User: What chemical problem does a nanobody face on the SaV-like protein of an uncultured Caudovirales phage?

Reply: The site is helical and mixes aromatic rings with polar and charged groups. A binder has to cover the greasy parts while repaying any polar group it strips of water. Every structure and outcome here is a model's prediction, unverified by measurement.

User: The target sequence: MDFNEYADQLIEEYNLCCKARPKHNAIDIQLLKDSVGKWASHLATQRSWGNDNEIAEACYQLAPRLKELKEQVIFEVLTNGTV

The starting nanobody, numbered sequentially along the chain: QVQLVESGGGSVQPGGSLRLSCVVSGYTSSIFMIGWFRQVPGKGLEWVSGIYLSDSDTYYADSVKGRFTISQDNAKNTVYLQMNSLKPEDTAMYYCAALLRGDYFTGRFRYWGKGTQVTVSS

Backbone model:
Amino acid sequence: MDFNEYADQLIEEYNLCCKARPKHNAIDIQLLKDSVGKWASHLATQRSWGNDNEIAEACYQLAPRLKELKEQVIFEVLTNGTV
Amino acid sequence: QVQLVESGGGSVQPGGSLRLSCVVSGYTSSIFMIGWFRQVPGKGLEWVSGIYLSDSDTYYADSVKGRFTISQDNAKNTVYLQMNSLKPEDTAMYYCAALLRGDYFTGRFRYWGKGTQVTVSS
Repeated sequence: MDFNEYADQLIEEYNLCCKARPKHNAIDIQLLKDSVGKWASHLATQRSWGNDNEIAEACYQLAPRLKELKEQVIFEVLTNGTV
Repeated sequence: QVQLVESGGGSVQPGGSLRLSCVVSGYTSSIFMIGWFRQVPGKGLEWVSGIYLSDSDTYYADSVKGRFTISQDNAKNTVYLQMNSLKPEDTAMYYCAALLRGDYFTGRFRYWGKGTQVTVSS
């Protein structure tokens, strides 16, 4: 997989998580969004300045953290609904 | 407005060490990340290292991992780059730069210092 293409996918998935509106926007979810947002910013920096290996490493760091955020957002939606 | 001033450059033999300083002033609360970059004459800018000011998390280019350490001293509004095991290929003009909170998804560093020269030669 082209890591620039993968990076596009990860950033899009993060943006979708940020647009999700669980019925109860718990403080824990916002803190997690902010924490994962730092990793998304790191990926953007590596896309601008890093080599292919550094872009790949940034994707590697973001992906599991984004997965955790996605799971928490889905759990909140399924448990408490959306707005 | 943010201002960045580098210092600590100089000449050193291979295997030597230097510590660069980046003193930050102005709207320092607006800064999301400080990065170090370098430029060899006739080549483009190369990212070296970055530090997120909120949690002090650090990142390094592959070419400097294990040899360079970025750190911050919030009391002095200063970011450091400790450069150990220096090699001739580390010879470059070194710049620090600030990524503001409003720019954080762009990877565009808005404010740049004027640079400090590092020369590694026998």

Does Tyr104→Phe make it bind the target better?

Reply: No, it is predicted to bind worse. This removes a hydroxyl from CDR3, but neither version has a reliable pose, so contacts cannot explain the loss. The starting design remains the baseline, the best so far, on which each step builds.

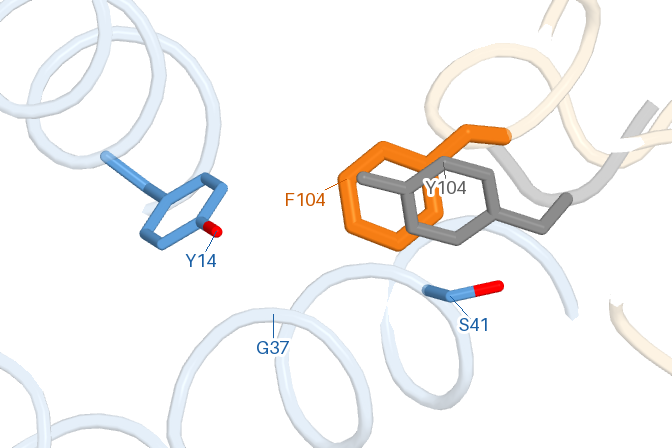
Tyr104→Phe with target Tyr14, Gly37 and Ser41, showing the old side chain in gray, the new in orange and target residues in blue. Here and below, any dashes link polar atoms that lie close in one sampled model; only those that persist from model to model count as bonds in the text.

User: Does Tyr52→Gln with Tyr59→Glu bring about stronger binding?

Reply: No, predicted binding weakens. Two CDR2 rings give way to flexible polar side chains, one of them acidic. The placement stays uncertain, and neither mutation can be blamed individually.

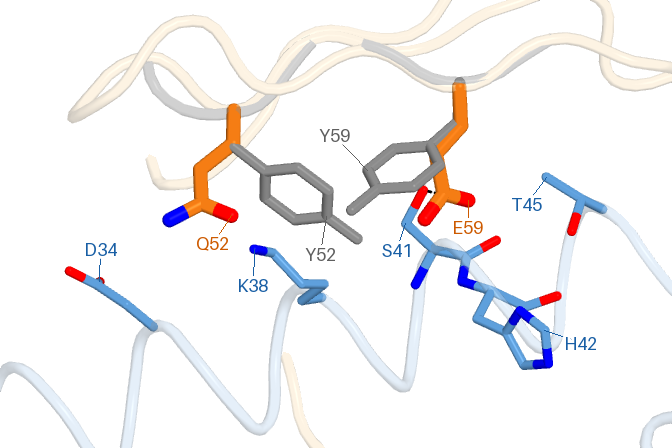
Tyr52→Gln and Tyr59→Glu near target Lys38 and His42, with the old binder overlaid on the new pose.

User: What does Tyr52→Phe do to binding?

Reply: It weakens it in the model. The ring stays and only the hydroxyl goes, but there is still no dependable pose to show why that hurts.

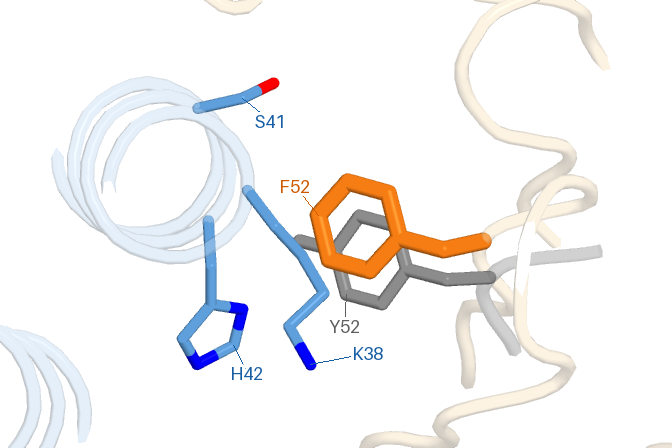
Tyr52→Phe with target Lys38, Ser41 and His42.

User: Would the nanobody bind better or worse after Asp55→Glu and Phe105→Tyr?

Reply: Worse, the prediction suggests. A longer acid in CDR2 and an extra hydroxyl in CDR3 leave the binder without a settled position, so the cause is unclear.

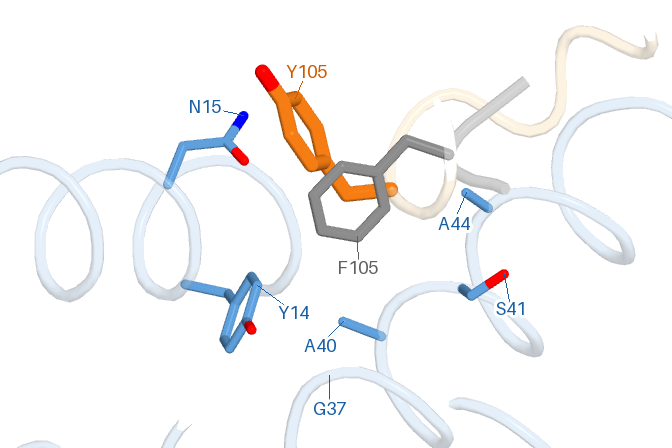
Phe105→Tyr with target Tyr14, Asn15 and Ala40.

User: Does pairing Tyr52→Phe with Tyr59→Lys improve binding?

Reply: Yes, predicted binding goes up, and the pair becomes the baseline. A credible pose emerges, with binder Phe52 against target Lys38, and binder Lys59 against target Trp39 and His42. Lysine's long hydrocarbon stem can lie along rings while its charge stays wet. Since Phe52 alone does worse, the gain probably comes from Lys59 or the combination.

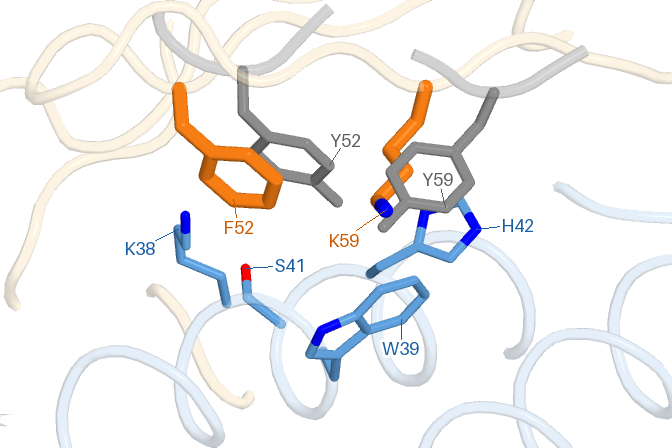
Tyr52→Phe and Tyr59→Lys with target Lys38, Trp39 and His42.

User: Does Phe109→His give stronger binding than that baseline?

Reply: No, computed binding weakens sharply. In CDR3, Phe109 rests on target Thr45, and with histidine the model no longer places the binder reliably. A smaller, more polar ring may be a poor cover for threonine's methyl group.

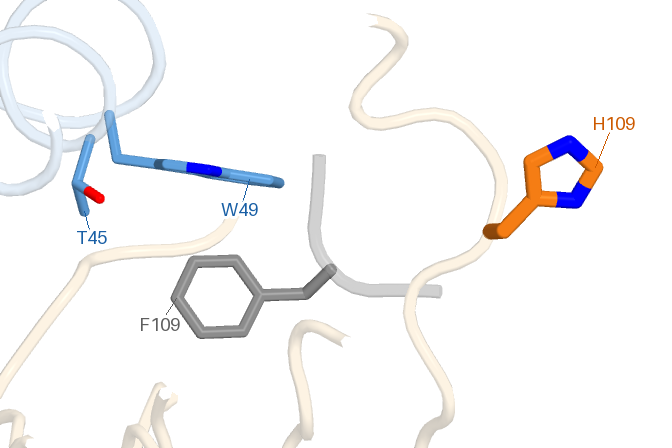
Phe109→His overlaid on the baseline's pose, with target Thr45 and Trp49.

User: What does Gly107→Gln do?

Reply: It greatly weakens predicted binding. The backbone of this CDR3 glycine hydrogen-bonds to target Trp49, and glutamine leaves no trustworthy pose. The loop may need glycine's small size or its freedom to bend.

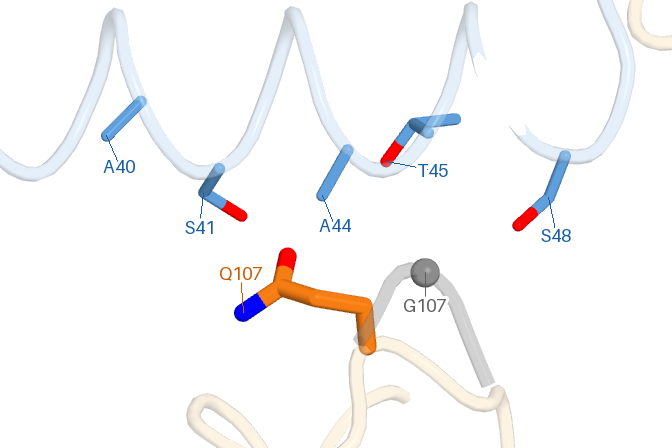
Gly107→Gln overlaid on the baseline's pose, with target Ala44, Thr45 and Ser48.

User: Would binding be better or worse after Met33→Asp?

Reply: Better, by the prediction, so Asp33 is kept. The CDR1 methionine only grazes target Ser41 and Thr45, and aspartate makes no lasting contact at all. Removing a greasy chain beside hydroxyls might help, but the contacts do not explain the gain.

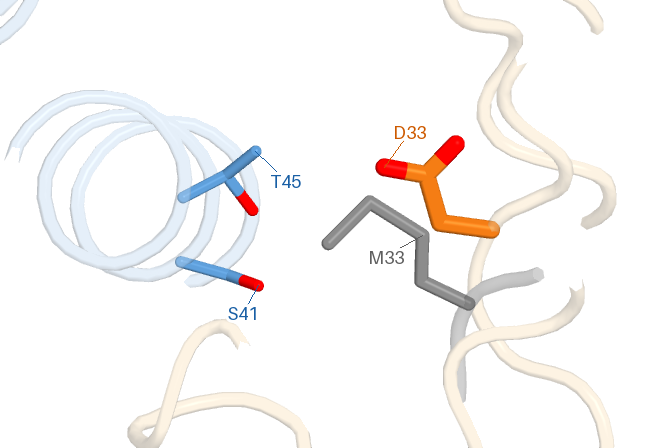
Met33→Asp with target Ser41 and Thr45.

User: Does Leu99→Lys make it bind better?

Reply: Yes, modelled binding rises, and Lys99 joins the baseline. This CDR3 leucine merely brushes target Ser41 and Thr45, whereas lysine hydrogen-bonds to both side chains and to the Ser41 backbone. Its ammonium group apparently supplies the donors these oxygens can use. Binder Phe105 also gains contact with target Asn15.

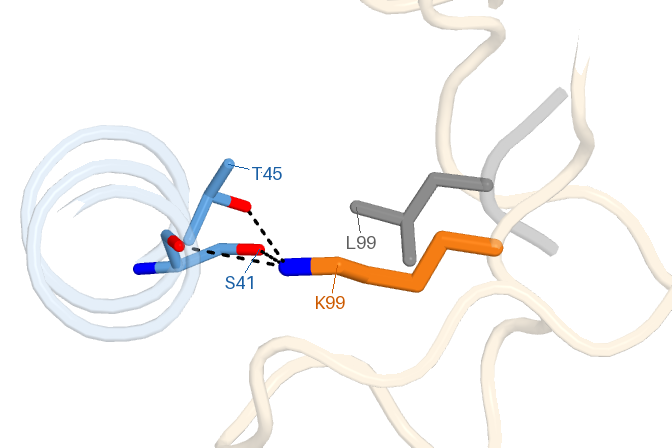
Leu99→Lys with target Ser41 and Thr45.

User: Do Tyr104→Met and Thr106→Leu together bring stronger binding?

Reply: No, predicted binding roughly matches the baseline, which stands. Like tyrosine, binder Met104 lies on target Tyr14 and hydrogen-bonds through its backbone to target Ser41, though its other packing shifts from Ser41 to Gly37. Binder position 106 stays marginal, skimming target Ala44 and Thr45 either way. Preserving the main contacts plausibly explains the tie.

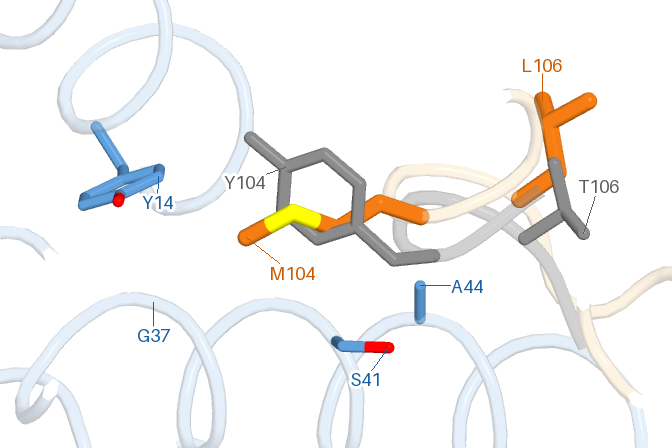
Tyr104→Met and Thr106→Leu with target Tyr14, Gly37, Ser41 and Ala44.

User: What do Phe52→Glu and Lys99→Gln do to binding?

Reply: They weaken it severely in the model, and the pose becomes unreliable. The pair removes both the ring on target Lys38 and the charged donor to target Ser41 and Thr45. Either loss could be responsible.

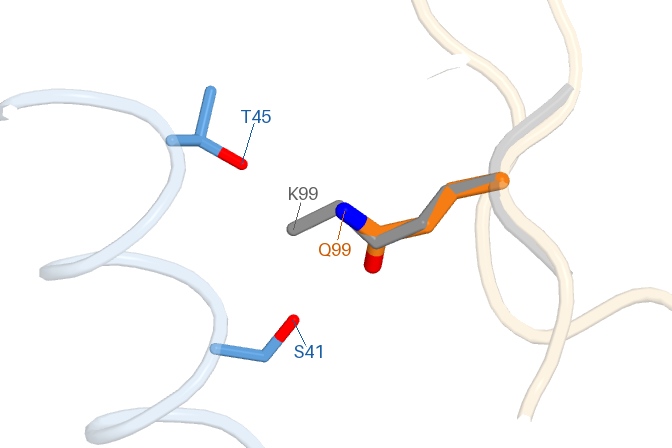
Lys99→Gln overlaid on the baseline's pose, with target Ser41 and Thr45.

User: Would it bind better or worse after Phe109→Leu?

Reply: Far worse, according to the prediction. Leucine touches target Trp49 instead of Thr45. Binder Trp47 gains a backbone hydrogen bond with that tryptophan, but binder Asp55 stops packing against target Lys38. With histidine also faring badly, the position seems to need phenylalanine's combination of shape and nonpolar surface.

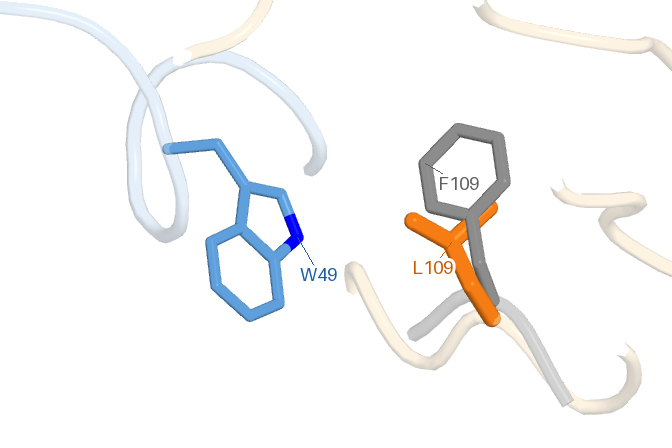
Phe109→Leu with target Trp49, the old binder overlaid on the new pose.

User: Does Tyr104→Gly improve binding?

Reply: No, it is expected to bind much worse, with no well-defined pose. Glycine could still make the backbone bond to target Ser41, but has no side chain to cover target Tyr14. Bulk here probably supplies packing and steadies the loop.

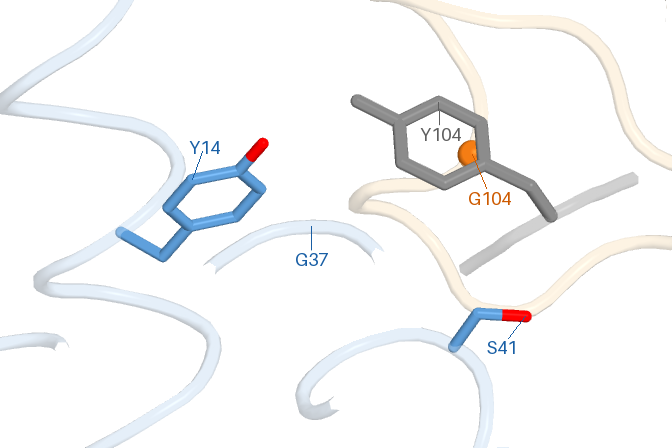
Tyr104→Gly with target Tyr14, Gly37 and Ser41.

User: Does the reversal Lys59→Tyr bring stronger binding?

Reply: No, predicted binding weakens, so lysine stays. Tyrosine meets the same target Trp39 and His42, yet binder Asp55 loses its packing on target Lys38. This isolates a benefit of Lys59, perhaps from its charge or a better-seated CDR2.

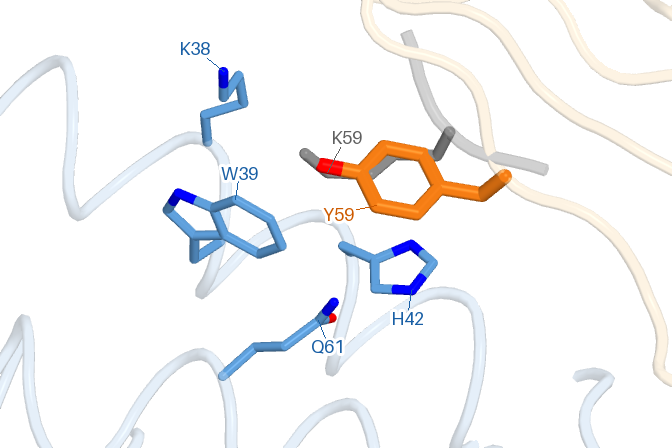
Lys59→Tyr with target Lys38, Trp39 and His42.

User: What does Phe105→Leu do?

Reply: It strengthens predicted binding and enters the baseline. Leucine keeps the contact with target Tyr14 and trades target Asn15 for Ala40, while binder Tyr104 gains packing on target Gly37. The smaller, branched side chain likely lets CDR3 settle closer to the helix.

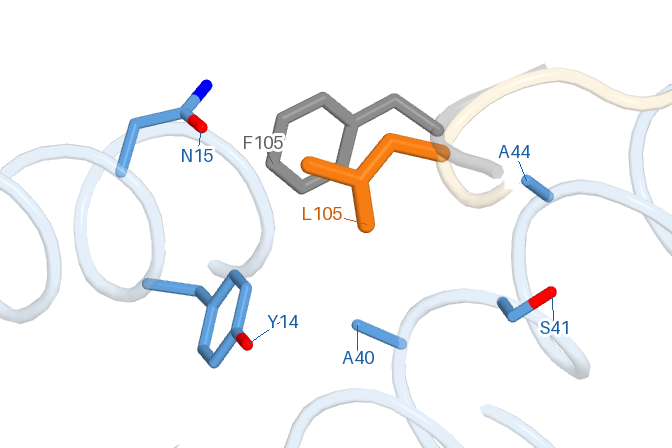
Phe105→Leu with target Tyr14, Asn15 and Ala40.

User: Would binding be better or worse after Phe52→Tyr?

Reply: Neither; it is predicted to be similar, and Phe52 remains. Both rings lie against target Lys38, and tyrosine adds a hydrogen bond to its backbone. That bond may only repay the cost of taking the hydroxyl out of water.

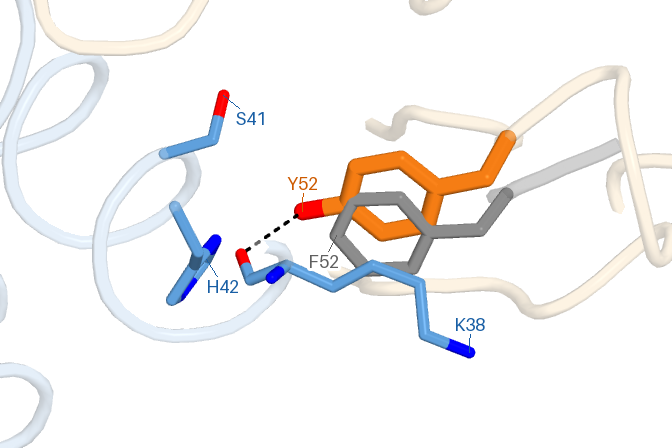
Phe52→Tyr with target Lys38, Ser41 and His42.

User: Does Lys59→Gly make it bind better?

Reply: No, computed binding falls steeply and the pose becomes uncertain. Nothing is left to reach target Trp39 and His42. Tyrosine covers them at a smaller penalty, suggesting that this coverage matters, although glycine may also loosen the binder's backbone.

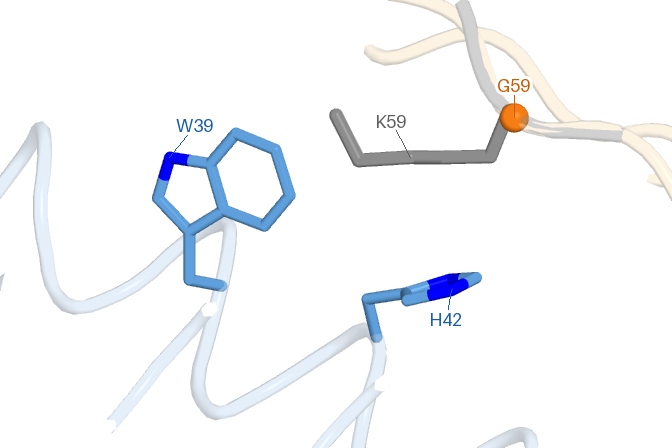
Lys59→Gly overlaid on the baseline's pose, with target Trp39 and His42.

User: Does Gly107→Ile bring stronger binding?

Reply: No, predicted binding is far weaker. Isoleucine touches target Ala44, but the backbone bond to target Trp49 disappears. Binder Phe32 gains contacts with target Asp34 and Gly37, and binder Asp33 bonds to target Ser41. Meanwhile, binder Tyr104 loses its Gly37 packing and Ser41 bond, and binder Asp55 its packing on target Lys38. As with glutamine, a side chain here seems to unseat the binder.

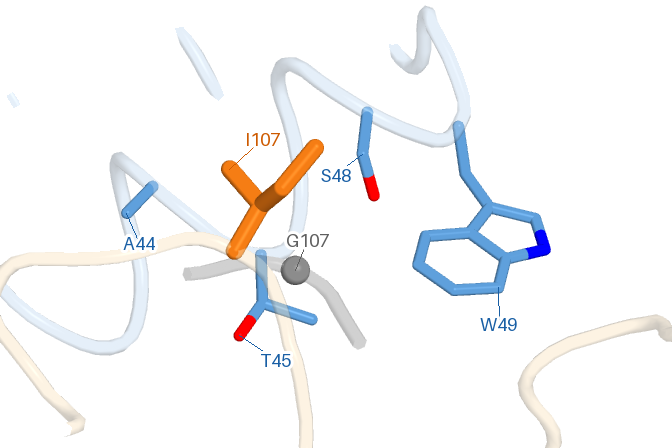
Gly107→Ile with target Ala44, Thr45, Ser48 and Trp49.

User: Which design comes out best?

Reply: The one carrying Met33→Asp, Tyr52→Phe, Tyr59→Lys, Leu99→Lys and Phe105→Leu. It is predicted to bind far better than the start, with a confidently modelled interface.

Its sequence: QVQLVESGGGSVQPGGSLRLSCVVSGYTSSIFDIGWFRQVPGKGLEWVSGIFLSDSDTKYADSVKGRFTISQDNAKNTVYLQMNSLKPEDTAMYYCAAKLRGDYLTGRFRYWGKGTQVTVSS

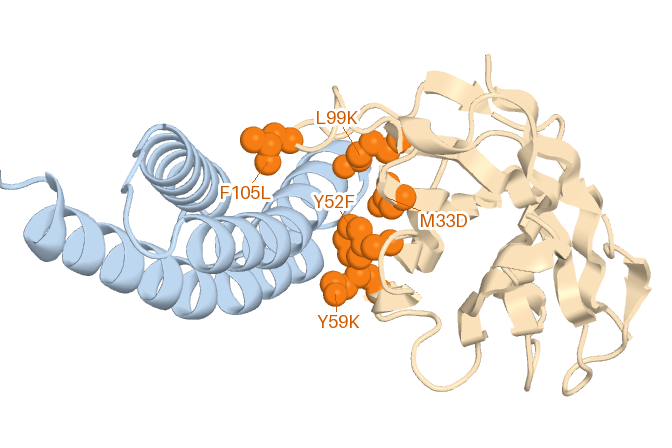
The final complex, with the target pale blue, the binder pale orange and side chains that differ from the start as orange spheres.

User: What does this target want from a binder?

Reply: In CDR3, the predictions favor Lys99 as a donor to target Ser41 and Thr45, Phe109 over Thr45, and Gly107 with its backbone bonded to target Trp49. Target Tyr14 suits a sizeable side chain at binder position 104 and leucine at 105.

In CDR2, they favor an aromatic ring at 52 against target Lys38, and Lys59 along target Trp39 and His42. Binder Asp55 and Asp57 form salt bridges with Lys38, and in CDR1, Phe32 packs against it while position 33 prefers aspartate to methionine. Framework residues Phe37, Leu45, Trp47 and Trp112 surround target Trp49, though no step tests them.

The predictions argue against adding bulk at binder position 107, cutting 59 or 104 down to glycine, replacing Phe109 with histidine or leucine, and giving up the ring at 52 and the lysine at 99 together.